A histidine on one of the target's helices sat at the centre of this site, facing a run of β-strands that offered both exposed backbone and hydrophobic side chains. The target was a DUF4286 domain-containing protein from Bacteroidales, and the binder was a nanobody, numbered sequentially here rather than by an antibody scheme.

Target: MLVFNTTFQTDVNEARNFVIWAHEVYIPRALKCEGIKNARLNRILSHKDEKTECFSLQFDVESMANLHKFHISEGKSLSNDLEKIFNEKVVGFSTIMEVIEEC

Starting nanobody: QVQLVESGGGLVQAGGSLRLSCAASRRPLSLYNMAWFRQAPGKEREFVAKIGRIGGTTTYGDSVKGRFTISRDKGKNTVYLQMDSLKPEDTAVYYCAADSQGVDTDDESFYDYWGQGTQVTVSS

This is the structural model for those sequences.
């Protein structure tokens, strides 16, 4: 089981619009992809920039093959849409993690 | 669509230094995770270095760690690879690559955009 986390840095003025778009567009479209499951959207509390808000969007991913397929298909389309709507005001940084232990 | 053009390659003696440049056009570098890969004749393409679009975090392949430095200049829209203490095994075509989705990875299949490459030859 993999976890695909994207940390989004948003201009404070776009943060609410980003959260709405993530909930209504990004998450539903990502969840339709094979092996992409269990969305969790978090606001990151520990940052020190008054002009930005940061969020974490996580998905469980069943395999690297599923993630790569998402990356070249819906992931690419969603990234293009994000850029059209928010331009440089919302930028994501993604990490691929493996679940080592759950308790 | 971002366009990437590498430059700064050439012939250098072992122990020498080179600085590669990757000039980006049509889109700001700030939108991309950037990486350098290299390919020696008859070998698979190898991850060299990457720099993240947020925070500028850098990561290096084991074979170049401590000798190579990746950096960027947002004002010039350019990524650099400073290569010091060069060895003959560093001889390769060096490629600049960009990922528009910001995935932190050394897997070449996640990079959408590639330059044409620049040859580096290290003689003994």
């Amino acid at each position: 089981m993999l976890v695909f986390n994207t940390t989004f840095q948003t201009d404070v003025n776009e943060a609410r619009n980003f959260v709405i778009w993530a909930h209504e567009v990004y998450i539903p479209r990502a969840l339709k992809c094979e092996g992409i499951k269990n969305a969790r959207l978090n606001r990151i509390l520990s940052h020190k920039d008054e002009k930005t808000e940061c969020f974490s969007l996580q998905f469980d991913v069943e395999s690297m093959a599923n993630l790569h397929k998402f990356h070249i298909s819906e992931g690419k389309s969603l990234s293009n849409d994000l850029e059209k709507i928010f331009n440089e005001k919302v930028v994501g940084f993604s990490t691929i993690m493996e679940v080592i232990e759950e308790c | 669509q971002v366009q990437l053009v590498e430059s700064g390659g050439g012939l250098v003696q072992a122990g020498g230094s080179l600085r590669l440049s990757c000039a980006a056009s049509r889109r700001p570098l700030s939108l991309y995770n950037m990486a350098w890969f290299r390919q020696a004749p008859g070998k698979e393409r190898e991850f060299v270095a990457k720099i993240g679009r947020i925070g500028g975090t850098t990561t290096y392949g084991d074979s170049v760690k401590g000798r190579f430095t990746i950096s960027r200049d947002k004002g010039k829209n350019t990524v650099y690879l400073q290569m010091d203490s060069l060895k003959p095994e560093d001889t390769a075509v060096y490629y600049c690559a960009a990922d528009s989705q910001g995935v932190d990875t050394d897997d070449e299949s996640f990079y959408d955009y590639w330059g044409q490459g620049t040859q580096v030859t290290v003689s003994s």

Nothing was measured in a lab: every structure was modelled, and every outcome was a computed judgement of the interface.

In the starting model, the binder's CDR3 lay between that histidine, H71, and the strand carrying target S94. CDR2 covered target V91 to F93, and CDR1 reached target E83 and E88. Each candidate was made from the current lead and compared with it.

## Candidate 1

D104E and S109G changed CDR3, where D104 shared a backbone hydrogen bond with target S94, and S109 packed against target H68 and hydrogen-bonded to it through the backbone. The pair was predicted to be damaging, and the starting design remained the lead. No reliable pose emerged to show which substitution mattered.

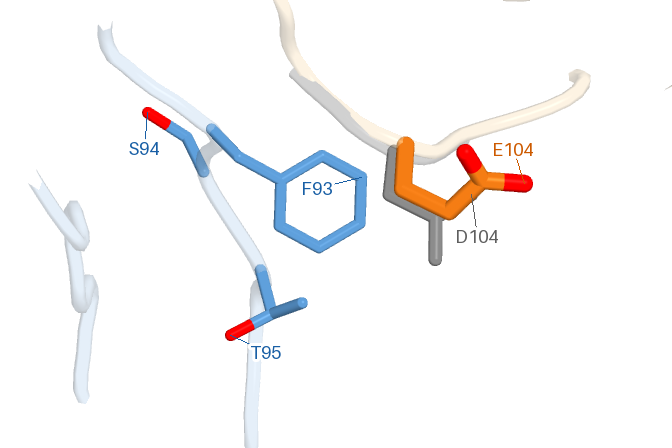
D104E beside target F93, S94 and T95, with the old side chain gray, the new one orange and target residues blue. In every panel, a dashed line is a polar contact in that particular model; the discussion ignores those that don't recur across predictions.

## Candidate 2

P28D and S30N replaced CDR1 residues that grazed target E88, while D99Q replaced a CDR3 residue that grazed target H71. This set was predicted to be damaging and was dropped. The binder could not be placed confidently, and such faint original contacts explained little.

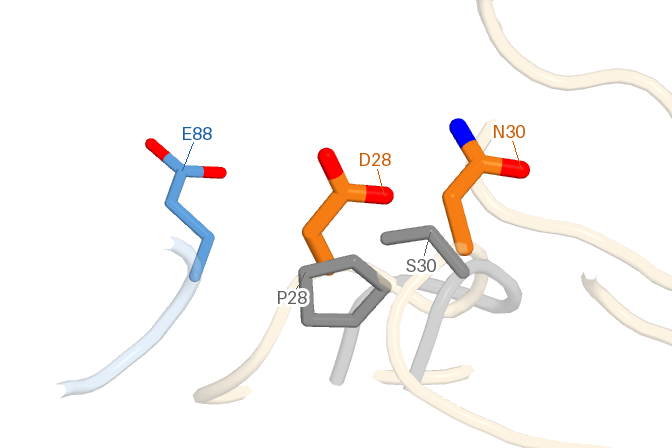
P28D and S30N near target E88.

## Candidate 3

P28D was combined with L31K in CDR1 and I54M in CDR2. P28 had brushed target E88, L31 had packed against it, and I54 had covered target V91, G92 and F93. Predicted to be advantageous, all three entered the current lead.

K31 formed salt bridges with target E83 and E88, although binder R27 lost its own with E83. M54 retained V91 and F93, and D28 made no lasting contact. Lysine plausibly suited the acidic patch better than leucine, but its share was not isolated.

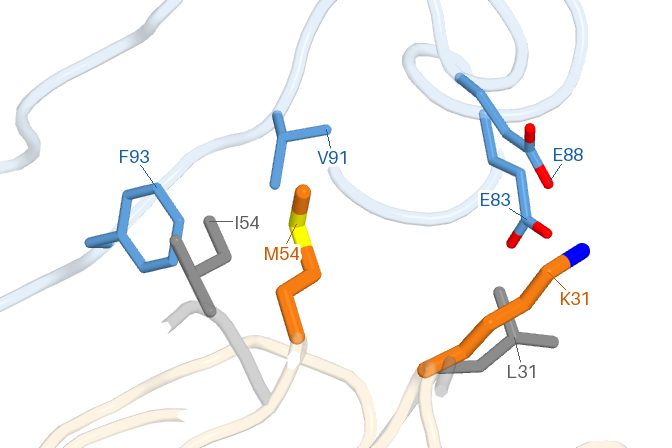
I54M and L31K with target E83, E88, V91 and F93.

## Candidate 4

G102D added a side chain to a CDR3 glycine whose backbone hydrogen-bonded to that of target S94. The substitution was predicted to be damaging and was not kept. D102 preserved the bond and packed against target F93, but binder M54 lost target V91 and binder V103 lost target H71. A carboxylate probably sat poorly against the aromatic ring.

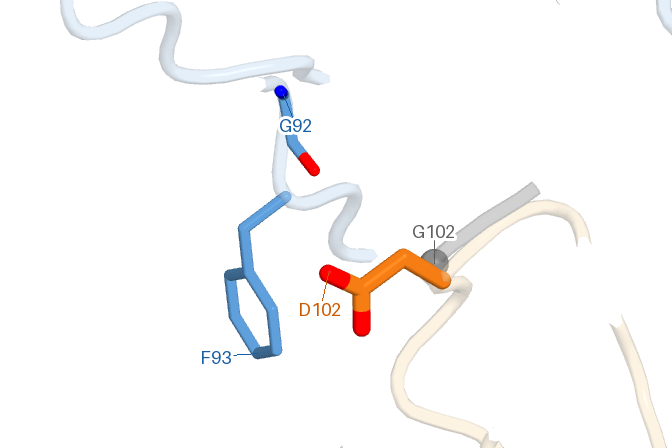
G102D beside target G92 and F93.

## Candidate 5

R53Y removed a CDR2 arginine that hydrogen-bonded to the backbone of target G92. In CDR3, D112K and Y113H changed residues lightly touching target H71 and K76, respectively. The combination was predicted to be severely damaging, leaving the lead unchanged. No dependable pose remained, and the cause could not be assigned.

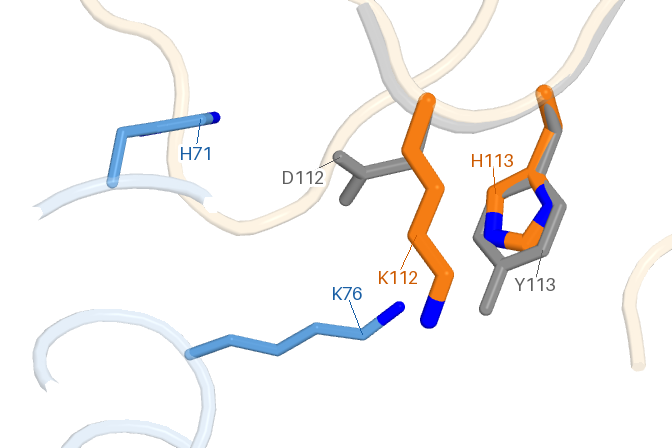
D112K and Y113H near target H71 and K76.

## Candidate 6

S109G alone removed the serine side chain lying against target H68. It was predicted to be tolerated, but was not adopted. G109 only skimmed target H68 and H71, while binder D107 and D112 gained hydrogen bonds to those histidines, respectively, perhaps compensating. This cast suspicion on D104E in candidate 1, though the lead had since changed.

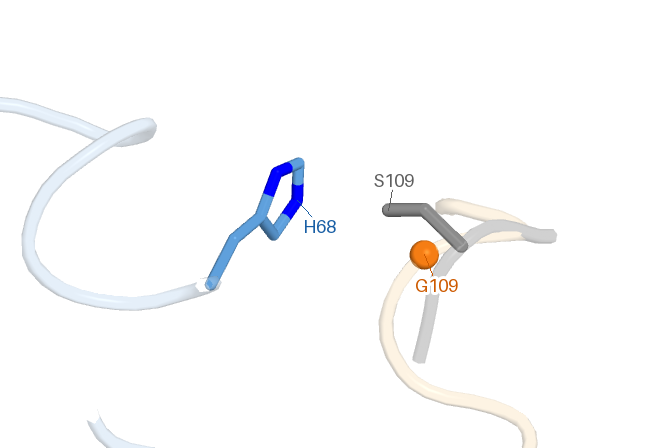
S109G beside target H68.

## Candidate 7

Q101M, G102E and T105I all fell in CDR3. Q101 had hydrogen-bonded to the backbone of target H71 and packed against H71, K76 and S79; G102 had paired with target S94, and T105 had brushed target I96. Together they were predicted to be very damaging and were discarded. The pose became uncertain, possibly because methionine lacked glutamine's amide and glutamate brought charge near target F93.

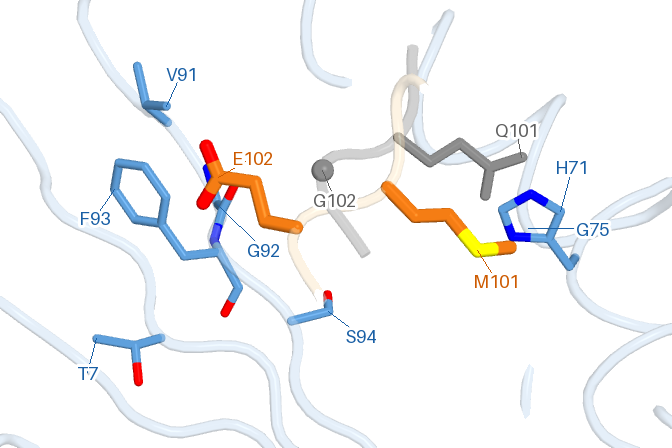
Q101M and G102E among target H71, G75, F93 and S94.

## Candidate 8

K31R altered the CDR1 lysine bridging target E83 and E88, and M54Q the CDR2 methionine on target V91 and F93. The lead stayed as it was, with this pair predicted to be tolerated. R31 kept both bridges and added a hydrogen bond to target N87, while Q54 held only V91. A gain and a loss may have cancelled.

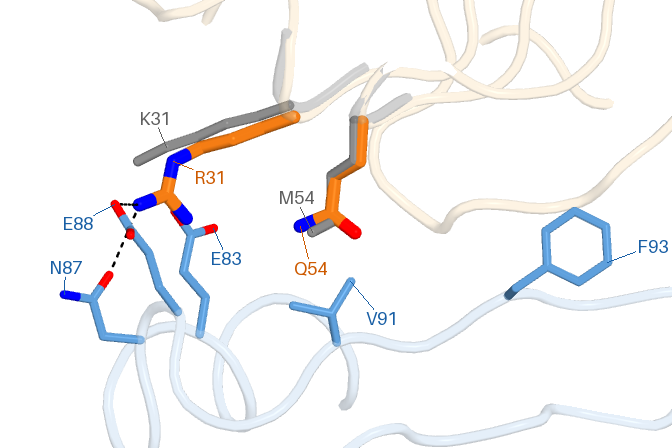
K31R and M54Q with target E83, N87, E88, V91 and F93.

## Candidate 9

G102N, T105D and S109D changed the CDR3 residues meeting target S94, I96 and H68, respectively. They were predicted to be strongly damaging, and none was retained. The model found no convincing pose. Polar groups beside the hydrophobic F93 and I96 were one possible cause.

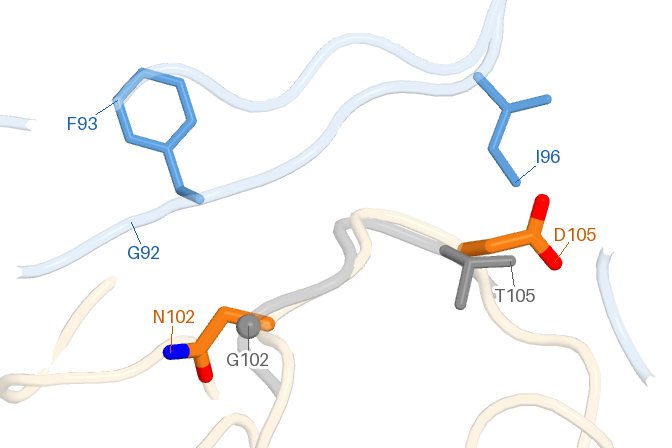
G102N and T105D near target G92, F93 and I96.

## Candidate 10

K31S removed the CDR1 charge facing target E83 and E88. In CDR3, Q101L removed the amide at target H71, and V103S replaced a valine packed against target F4, H71, S94 and I96. The trio, predicted to be highly damaging, was set aside. No pose was trustworthy, and any of the three losses could have contributed.

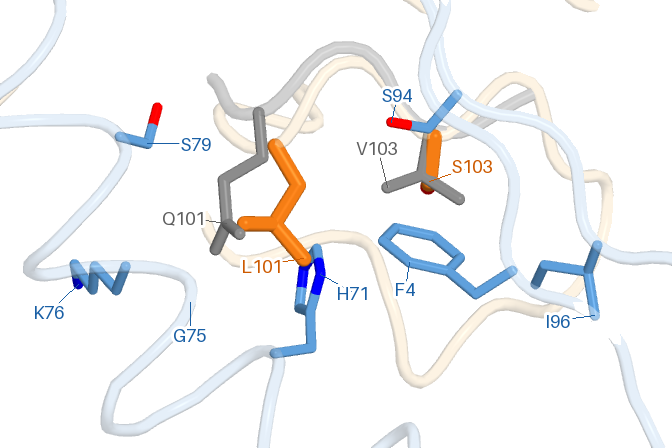
Q101L and V103S among target F4, H71, S79, S94 and I96.

## Candidate 11

Q101T shortened the CDR3 glutamine spanning target H71, K76 and S79, while D112Q and Y113W changed marginal contacts with H71 and K76. The result was predicted to be severely damaging, so the lead stood. The pose was again unresolved. Threonine may have been too short to reach the H71 backbone, although it was never tested alone.

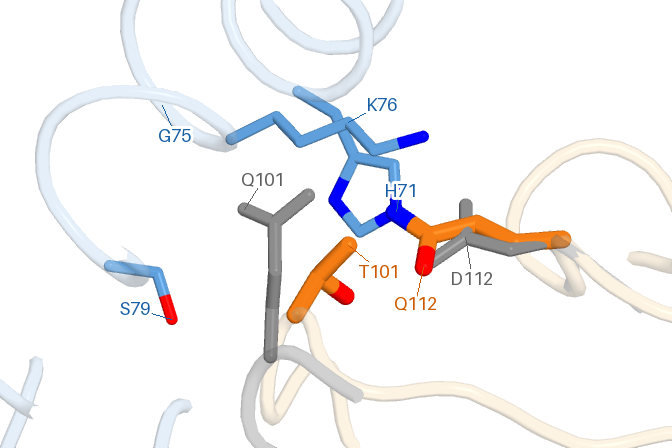
Q101T and D112Q near target H71, G75, K76 and S79.

## Candidate 12

D99N neutralised a CDR3 aspartate that now hydrogen-bonded to target H71. F110L, in the same loop, replaced a ring packed against target M64, L67, H68, H71 and I96. Both were dropped after being predicted to be very damaging together. No confident placement was found; leucine may have underfilled that broad pocket.

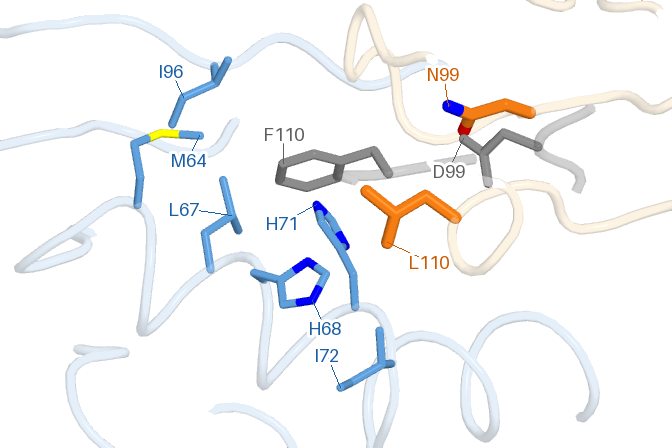
F110L and D99N with target M64, L67, H68, H71 and I96.

## Candidate 13

M54F changed the CDR2 residue on target V91 and F93, and G102L the CDR3 glycine paired with target S94. This pair was predicted to be advantageous and became the current lead.

F54 kept both contacts, while L102 preserved the backbone bond and packed against F93. Binder R53 exchanged its bond to target G92 for a salt bridge with target E88. Greater hydrophobic cover of F93 was a likely reason, suggesting that G102D had suffered from charge rather than bulk.

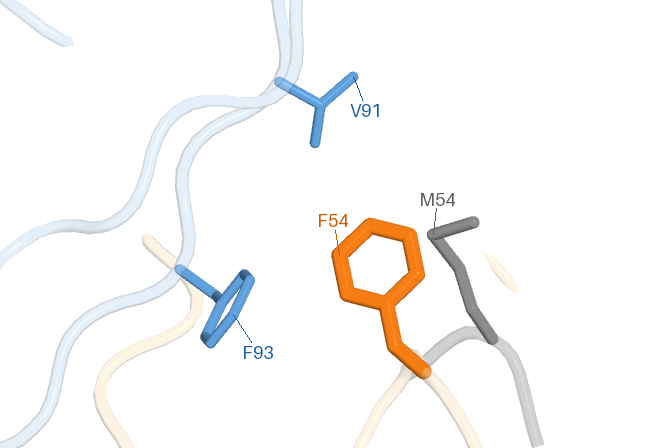
M54F against target V91 and F93.

## Candidate 14

T105S trimmed the CDR3 threonine grazing target I96, and F110L again removed the ring from the pocket around target M64 and L67. The two were predicted to be strongly damaging and went no further. The pose was unreliable, and a second large drop involving F110L pointed towards the missing ring.

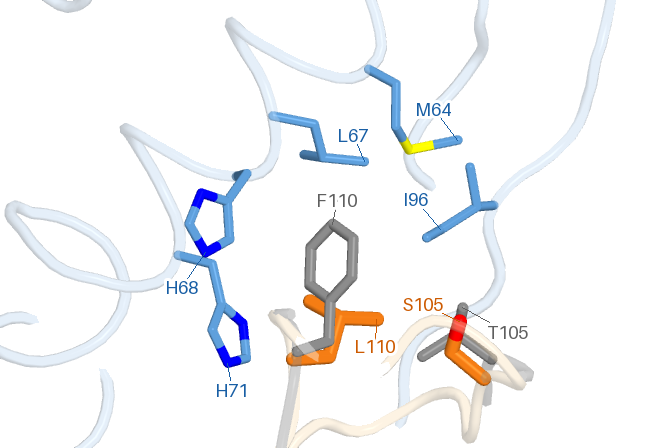
F110L and T105S with target M64, L67, H68, H71 and I96.

## Candidate 15

G52L enlarged a CDR2 residue with no steady target contact. It was predicted to be advantageous and joined the lead. L52 made no steady contact either, and binder K31 lost its bridge to target E88. The contacts did not explain the gain, though leucine might have steadied the loop.

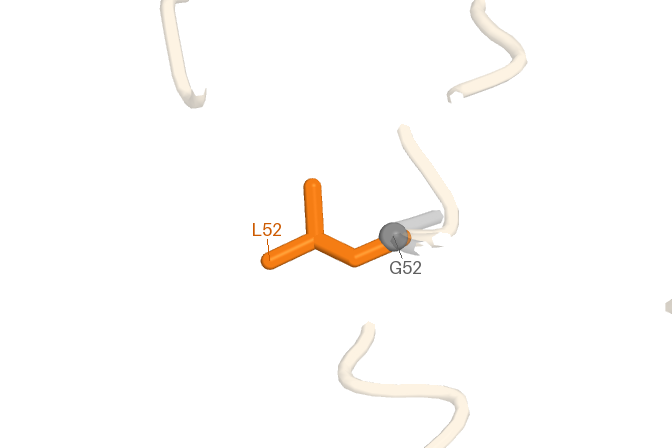
G52L, with no target residue close enough to draw.

## Candidate 16

D28P restored the original CDR1 proline at a position then clear of the target, and R53G removed the CDR2 arginine bridging target E88. Both were carried forward, the pair being predicted to be advantageous.

Neither new residue touched the target steadily, but binder R27 and K31 now both bridged target E83, and binder F54 reached target Q9. The loops may have settled into a better fit.

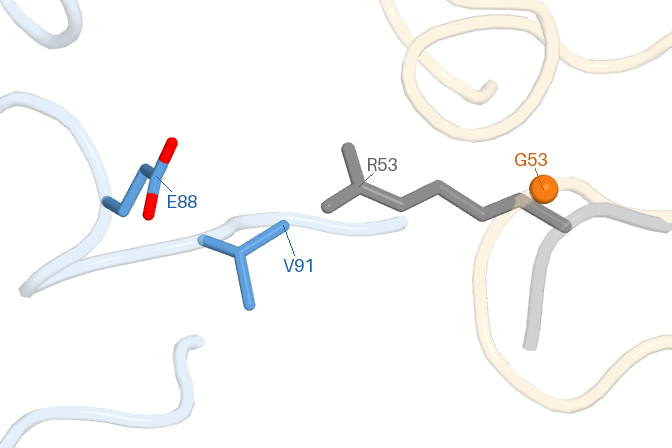
R53G near target E88 and V91.

## The resulting design

Candidate 16 was the best overall, with a confidently modelled interface predicted to be far better than the starting one. Its net substitutions were L31K, G52L, R53G, I54F and G102L.

Final nanobody: QVQLVESGGGLVQAGGSLRLSCAASRRPLSKYNMAWFRQAPGKEREFVAKILGFGGTTTYGDSVKGRFTISRDKGKNTVYLQMDSLKPEDTAVYYCAADSQLVDTDDESFYDYWGQGTQVTVSS

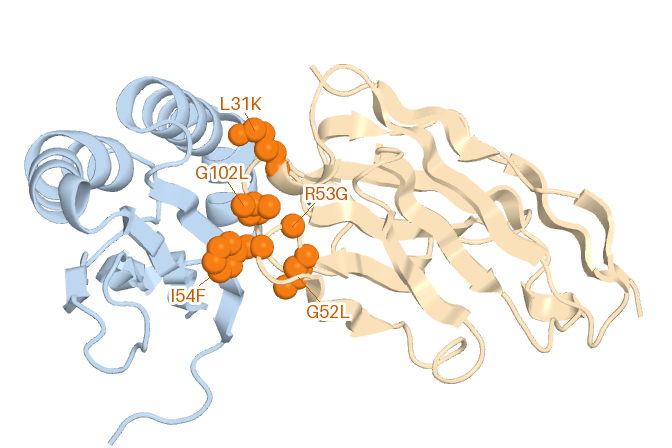
The final complex, with the target pale blue, the binder pale orange and side chains differing from the start as orange spheres.

## What the target wanted

The predictions favoured a CDR3 with aromatic F110 in the pocket of target M64, L67, H68, H71 and I96, and hydrophobic V103 against target F4 and I96. Binder Q101 and D99 supplied hydrogen bonds to target H71, while the backbone at 102 and 104 paired with target S94. Most evidence for these side chains came from combined substitutions.

Around that core, the models favoured hydrophobic residues at binder 54 and 102 over target F93, positive residues at 27 and 31 facing target E83, and leucine at 52. The side chains of S109 and R53 appeared dispensable. The predictions argued against aspartate at 102 and, less directly, against other polar residues there, shrinking F110 or replacing Q101.